# Side-chain requirements for an antibody against a Pontibacter DUF551 protein

A surface that mixes charged and nonpolar groups poses a double problem: a binder must cover the nonpolar parts while supplying partners for the polar groups it shields from water. The site considered here, on a DUF551 domain-containing protein from Pontibacter, is such a surface, with acidic, basic and hydrophobic residues spread over strands and loops. All structures and binding outcomes below are computed, and no affinity measurement supports them.

The target sequence, possibly a single domain of the protein, is: MNKEWIPSSEQLPELRQNILATIDEHGHPTVVACWYVGDNRIKMDSSPNAKTYDFSIVKAWIPFPKPYMELEPK

The starting antibody Fv has the sequence: VH: QVQLQESGPGLVKPSQTLSLSCTVSGGSITTSGYYWSWIRQYPGKGLEWIGYISYDGRTRYNPSLKSRITISQHTSENQFSLKLNSVTVADTAVYYCARLNNPEDDVFGFDIWGQGTMVTVSS VL: QSVLTQPPSASGSPGQSVTISCTGTSSDIGYIDYVSWYQHHPGKAPKLIISEVSNRPSGVPDRFSGSKSGNTASLTVSGLQAEDEAEYYCSSLTYTNVFVFGGGTKLTVL

Structure prediction before any mutation:
Amino acid sequence: MNKEWIPSSEQLPELRQNILATIDEHGHPTVVACWYVGDNRIKMDSSPNAKTYDFSIVKAWIPFPKPYMELEPK
Amino acid sequence: QVQLQESGPGLVKPSQTLSLSCTVSGGSITTSGYYWSWIRQYPGKGLEWIGYISYDGRTRYNPSLKSRITISQHTSENQFSLKLNSVTVADTAVYYCARLNNPEDDVFGFDIWGQGTMVTVSS
Amino acid sequence: QSVLTQPPSASGSPGQSVTISCTGTSSDIGYIDYVSWYQHHPGKAPKLIISEVSNRPSGVPDRFSGSKSGNTASLTVSGLQAEDEAEYYCSSLTYTNVFVFGGGTKLTVL
Repeated sequence: MNKEWIPSSEQLPELRQNILATIDEHGHPTVVACWYVGDNRIKMDSSPNAKTYDFSIVKAWIPFPKPYMELEPK
Repeated sequence: QVQLQESGPGLVKPSQTLSLSCTVSGGSITTSGYYWSWIRQYPGKGLEWIGYISYDGRTRYNPSLKSRITISQHTSENQFSLKLNSVTVADTAVYYCARLNNPEDDVFGFDIWGQGTMVTVSS
Repeated sequence: QSVLTQPPSASGSPGQSVTISCTGTSSDIGYIDYVSWYQHHPGKAPKLIISEVSNRPSGVPDRFSGSKSGNTASLTVSGLQAEDEAEYYCSSLTYTNVFVFGGGTKLTVL
């Protein structure tokens, strides 16, 4: 089962949350990985100097899934 | 130059509500990009994040304390406050207010702290 | 009990380098780039010295550096000086968006 998309009009992500976001590129929905950096902004790259974009370009989002997990070393 | 100062009682009895205030000078608590936080330090031990209230009034609380915490904005006094309900001896700590800096092109972190205020919970 | 594990103490002689570790889970450290380090001299306010794993705020000497490998973040203090004697705390904004801290490391300059 795929996770249910959260419309941006219903809920904002948490500060610095990693998300999968649906954006509209010229009438074509595209899914991108990004970070909600608060203040209605997102980053497409986790680096401190990455450009930010207005969160309004995001139509809906879901929390970024954790990677496939192996057993943690002791 | 932004400065933070905690105020409130140093002694609180068990089962009562701990109330603290943080006065901010040299800047406005409503300026975009700042999250006004409470952090405590147990005697001789580490730090614990309590929660924050954003410049625009949204709160987030540590889940371990969530049911007992209220953080509020008092914009006319340029202050924010902490209420912690139903305290026990385990809540004895130094309480800091701190500014979480979340700017677009600057350092992300608790960049300005108050001096801390000791709160003892005792009969 | 602290969420992140730090050694309780560390020491070095003037001019040497000391590294302080900070270990958590993949959700606390491994997948997280929001690791910070704070310096705390007794009786003073804590000071942010490293942000986002390795970023050094303006005014922090370049002998302080940070890194991360796997589930362990590290603070290195090179060219150790007497004023570096303090308690050092790591912190992370975890994958579940909770700030957590280490138990602190008391750094002694011999």

Residues are numbered sequentially along each chain rather than by an antibody convention. The starting design cannot be placed reliably on the target. Each trial makes one substitution in the current lead, the best design up to that point.

## 1. Light-chain Y34W

Light-chain Y34 lies in CDR-L1, and its contacts are unknown because the starting complex is uncertain. Y34W yields a predicted tighter binder and becomes the current lead. The tryptophan hydrogen-bonds to the backbone of target R16 and rests against target R16, W35 and S46. Its larger ring system probably anchors the loop by combining broad packing with a hydrogen-bond donor.

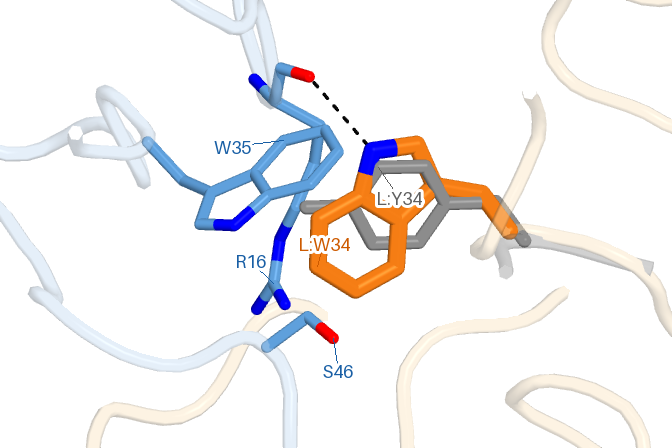
Light-chain Y34W is shown with the old side chain in gray, the new one in orange and target R16, W35 and S46 in blue. Dashes in these pictures mark polar contacts in a single prediction; the discussion ignores those that don't recur across predictions.

## 2. Light-chain S27N

Light-chain S27, in CDR-L1, hydrogen-bonds to target K66. Introduced into the current lead, S27N produces a large loss in predicted binding and is discarded. The complex no longer has a dependable arrangement. Asparagine can also accept a hydrogen bond, so its greater size or different geometry is the likelier fault.

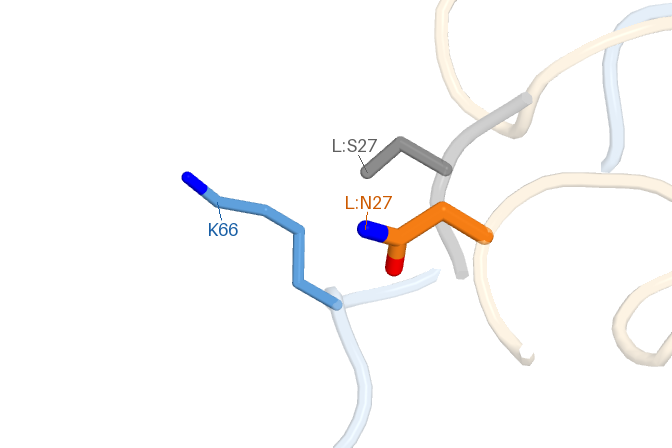
Light-chain S27N is shown beside target K66.

## 3. Heavy-chain S32P

Heavy-chain S32, in CDR-H1, only grazes target D39. Under S32P, the computed affinity hardly moves, and serine stays. Proline makes no lasting target contact. Elsewhere, heavy-chain D106 gains packing against target P48, while heavy-chain E104 loses its packing on target R41 and T52 and its hydrogen bond to the latter. These shifts may offset each other or simply matter little.

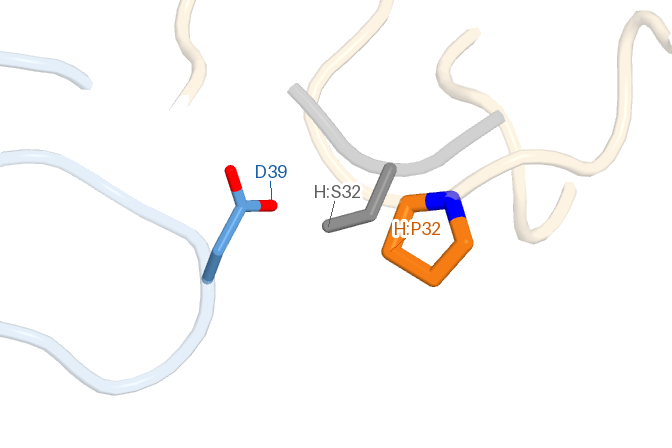
Heavy-chain S32P is shown beside target D39.

## 4. Light-chain Y95D

Light-chain Y95, in CDR-L3, hydrogen-bonds to the backbone of target F64 and K66 and lies against that lysine. With Y95D, the modelled hold on the target loosens sharply, and the substitution is dropped. The binder's placement becomes uncertain. Although a negative charge might seem suited to lysine, aspartate probably lacks the reach and packing surface of tyrosine.

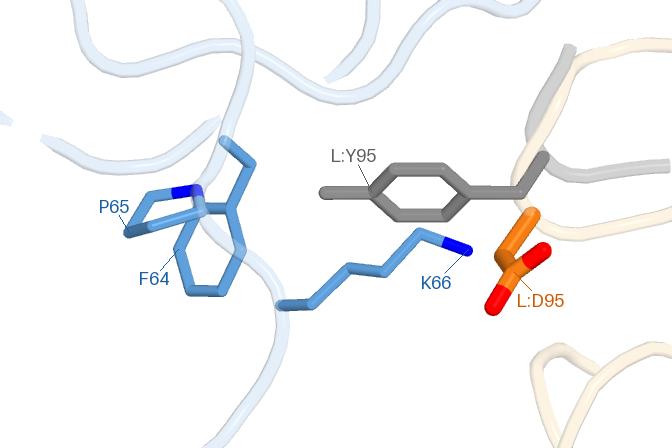
Light-chain Y95D is shown with target F64, P65 and K66.

## 5. Heavy-chain Y55F

Heavy-chain Y55, in CDR-H2, both hydrogen-bonds to target D39 and packs against it. The Y55F mutant looks about even with the current lead in the predictions and is not adopted. Phenylalanine keeps the packing without the hydrogen bond. That bond apparently contributes little, perhaps because water serves the aspartate equally well.

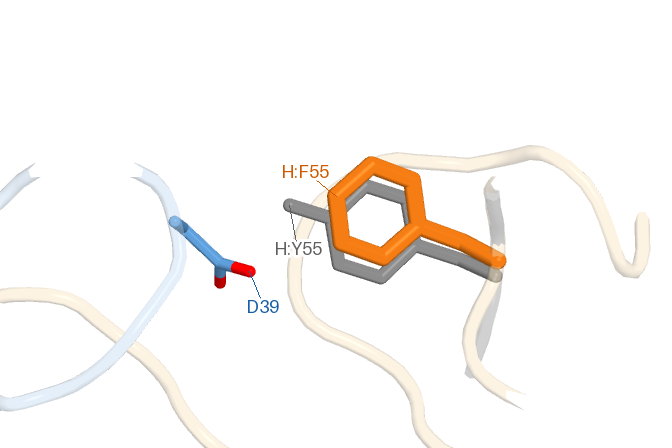
Heavy-chain Y55F is shown beside target D39.

## 6. Heavy-chain Y35F

Heavy-chain Y35, in CDR-H1, rests on target L15. Swapped into the current lead, Y35F impairs predicted binding and is set aside. No reliable binding arrangement emerges. Only the hydroxyl is removed, which suggests that it has a role here, although the leucine contact does not explain what that role is.

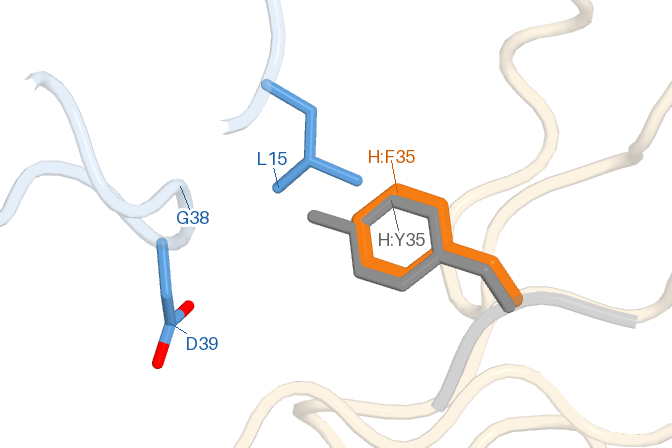
Heavy-chain Y35F is shown with target L15, G38 and D39.

## 7. Heavy-chain D105M

Heavy-chain D105, in CDR-H3, brushes target P48 and N49. D105M yields a predicted looser binder, so aspartate is retained. Methionine keeps only a faint contact with target N49. Elsewhere, light-chain E52 gains a salt bridge to target R16, heavy-chain N102 packs against target L15, and light-chain Y95 against target F64. These gains do not explain the decline; one possibility is that a hydrophobic side chain is left exposed.

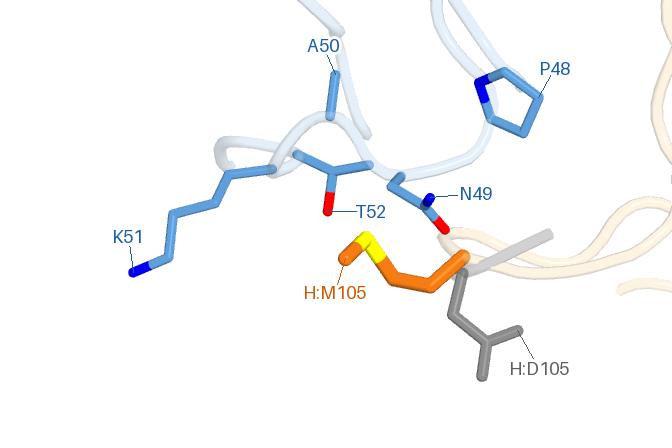
Heavy-chain D105M is shown with target P48, N49, A50, K51 and T52.

## 8. Light-chain I32M

Light-chain I32, in CDR-L1, has no persistent contact with the target. I32M produces a gain in computed binding and is carried forward in the current lead. Methionine settles against target W35, while heavy-chain E104 loses its packing on target T52. The longer, unbranched side chain probably reaches an aromatic surface that isoleucine cannot.

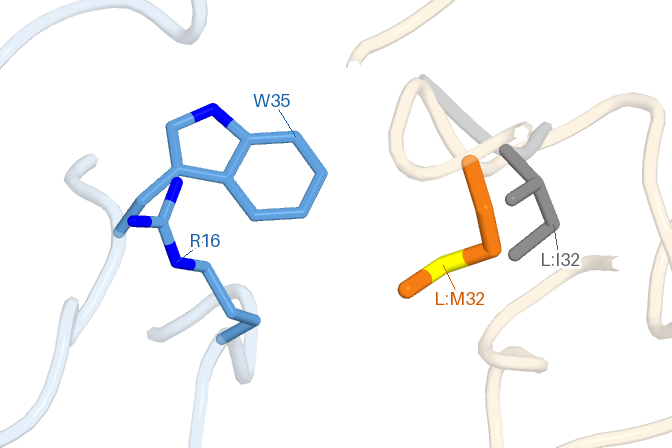
Light-chain I32M is shown with target R16 and W35.

## 9. Heavy-chain G33S

Heavy-chain G33, in CDR-H1, makes marginal contact with target D39. Under G33S, the predicted affinity stays about level, and glycine remains. Serine adds a hydrogen bond to target D39. As with heavy-chain Y55F, one hydrogen bond to this aspartate seems to count for little, possibly because forming it displaces water.

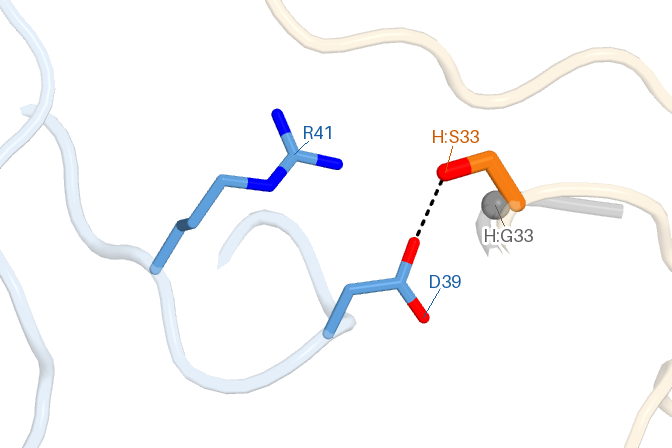
Heavy-chain G33S is shown with target D39 and R41.

## 10. Heavy-chain F108L

Heavy-chain F108, in CDR-H3, sits against target L15 and R16. With F108L, the modelled hold on the target loosens greatly, and the current lead stands. The complex can no longer be modelled with confidence. Leucine is also hydrophobic, so the size and flat shape of the ring appear to matter.

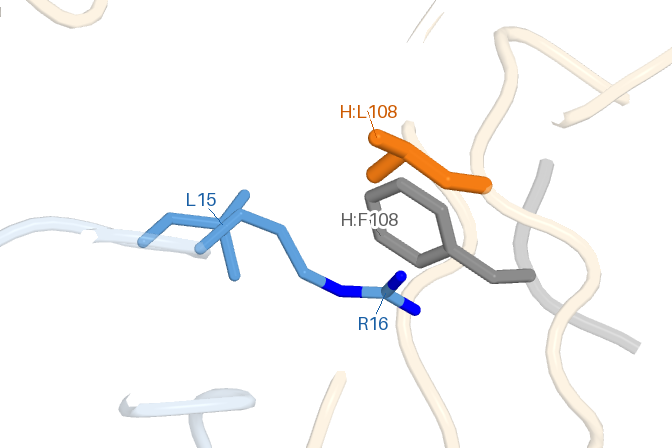
Heavy-chain F108L is shown with target L15 and R16.

## 11. Heavy-chain F108Q

The same phenylalanine, covering target L15 and R16, is next replaced by glutamine. In the predictions, F108Q looks like a large step backward and is rejected. The binder again lacks a well-defined placement. Neither an aliphatic nor a polar replacement serves, consistent with a need for an aromatic face against the leucine and arginine.

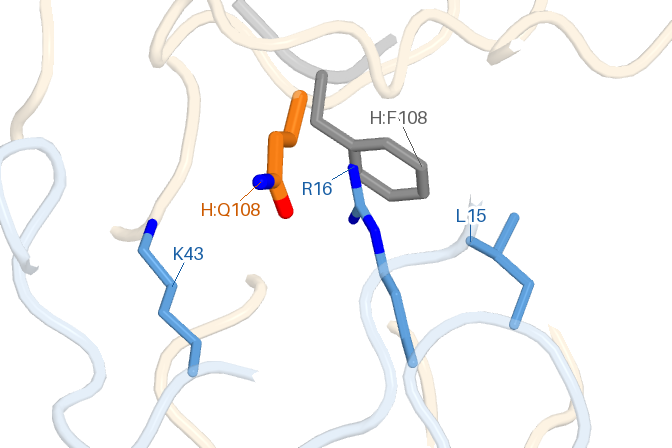
Heavy-chain F108Q is shown with target L15, R16 and K43.

## 12. Heavy-chain Y52F

Heavy-chain Y52, in CDR-H2, packs against target L15. Swapped into the current lead, Y52F weakens predicted binding, so tyrosine is kept. The ring still meets the leucine, but light-chain N97 loses its hydrogen bond to the backbone of target L15. The hydroxyl may therefore act indirectly, by organizing neighboring binder residues.

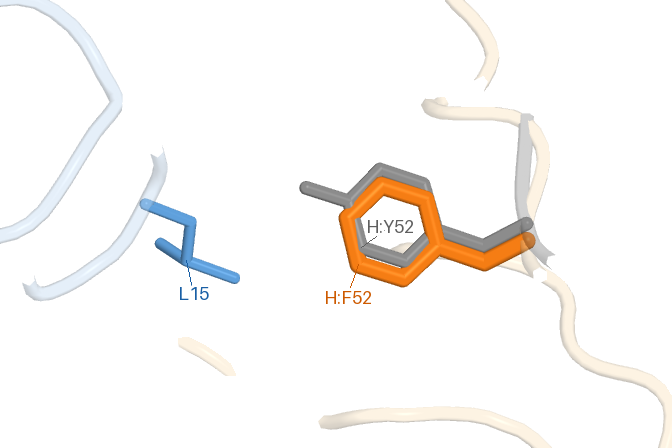
Heavy-chain Y52F is shown beside target L15.

## 13. Light-chain Y31D

Light-chain Y31, in CDR-L1, lies across target K66 and P67. Y31D yields a binder expected to be weaker and is not retained. Aspartate finds no stable target partner, and heavy-chain N102 loses its backbone hydrogen bond to target R41. Once more, a short acidic side chain seems unable to replace ring packing at this lysine.

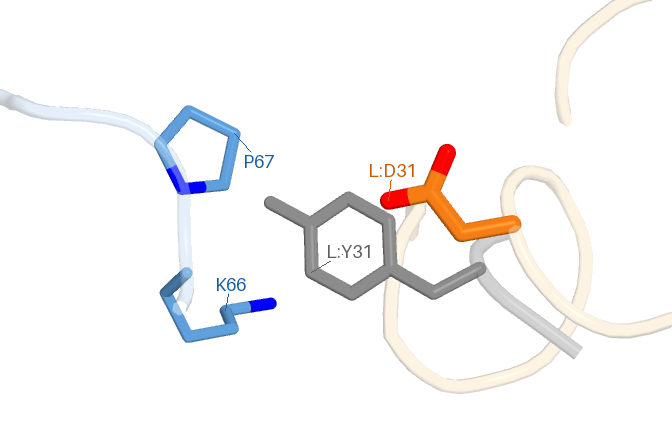
Light-chain Y31D is shown with target K66 and P67.

## 14. Light-chain Y95N

In the current lead, light-chain Y95 hydrogen-bonds to the backbone of target F64 and packs against target K66. Y95N produces a large loss in modelled binding and is discarded.

Asparagine holds no consistent target contact, and the interface rearranges. Heavy-chain Y55, N102 and F108 lose contacts with target D39, R41 and L15, respectively. Heavy-chain R58 gains packing on target L12, light-chain M32 gains packing on target S46, and light-chain N97 hydrogen-bonds to the backbone of target R16. Since neutral asparagine fares poorly just as aspartate does, the missing ring and reach are a likelier cause than charge.

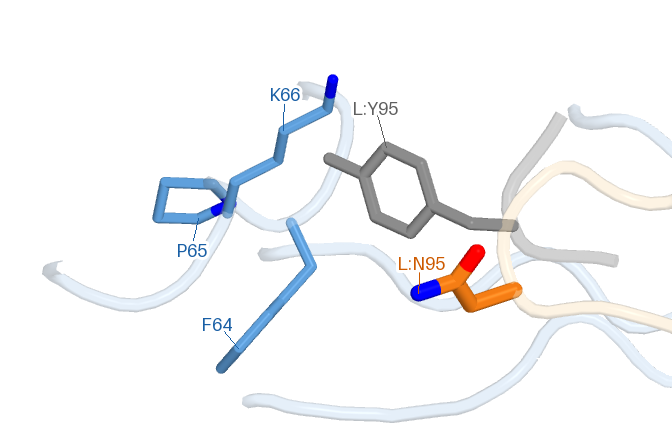
Light-chain Y95N is shown with target F64, P65 and K66.

## 15. Heavy-chain P103A

Heavy-chain P103, in CDR-H3, just skims target R41. Under P103A, the predicted affinity moves upward, and this variant becomes the current lead. Alanine's contact with the arginine is equally slight, and the gains appear elsewhere. Heavy-chain Y35 packs against target D39, heavy-chain R58 forms a salt bridge with that aspartate, and light-chain L93 meets target L15. Removing proline's backbone constraint may let the surrounding loops seat better.

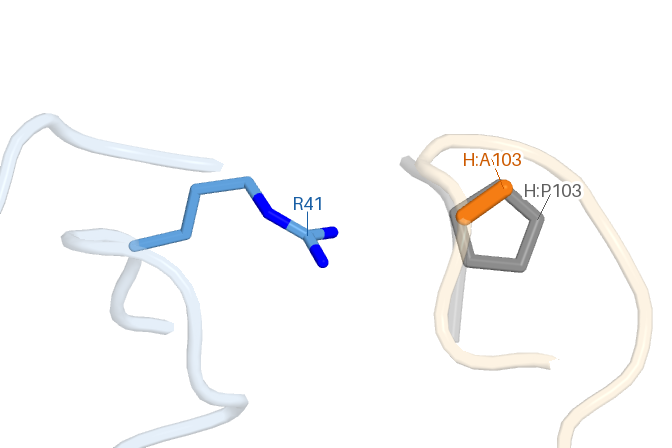
Heavy-chain P103A is shown beside target R41.

## The resulting design and the needs of the site

The best design combines light-chain Y34W and I32M with heavy-chain P103A. It is predicted to bind far better than the starting design, with a confidently modelled interface.

Its sequence is: VH: QVQLQESGPGLVKPSQTLSLSCTVSGGSITTSGYYWSWIRQYPGKGLEWIGYISYDGRTRYNPSLKSRITISQHTSENQFSLKLNSVTVADTAVYYCARLNNAEDDVFGFDIWGQGTMVTVSS VL: QSVLTQPPSASGSPGQSVTISCTGTSSDIGYMDWVSWYQHHPGKAPKLIISEVSNRPSGVPDRFSGSKSGNTASLTVSGLQAEDEAEYYCSSLTYTNVFVFGGGTKLTVL

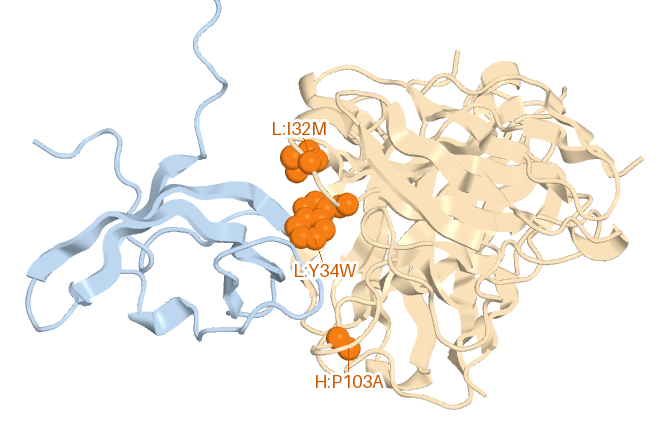
The final complex is shown with the target in pale blue, the binder in pale orange and the substituted side chains as orange spheres.

The predictions favor aromatic cover for target L15 and R16, supplied by heavy-chain Y35, Y52 and F108 and light-chain W34. Target W35 suits the large ring of light-chain W34 and the flexible, nonpolar light-chain M32. The target segment from F64 to P67 favors tyrosines at light-chain 31 and 95, with a small serine retained at light-chain 27.

Polar contacts complete the modelled interface. Heavy-chain R58 and R60 pair with target D39 and E14, respectively, and heavy-chain N102 hydrogen-bonds to target R16, V37, D39 and R41, although none of these three binder positions is tested by substitution. In the adjoining stretch of CDR-H3, the predictions prefer alanine to proline at heavy-chain 103 and aspartate to methionine at heavy-chain 105.

They argue against replacing the ring at heavy-chain 108, trading tyrosines for short polar residues near target K66, or removing the hydroxyls of heavy-chain Y35 and Y52. Adding or removing a hydrogen bond to target D39 at heavy-chain 33 or 55, by contrast, makes little predicted difference.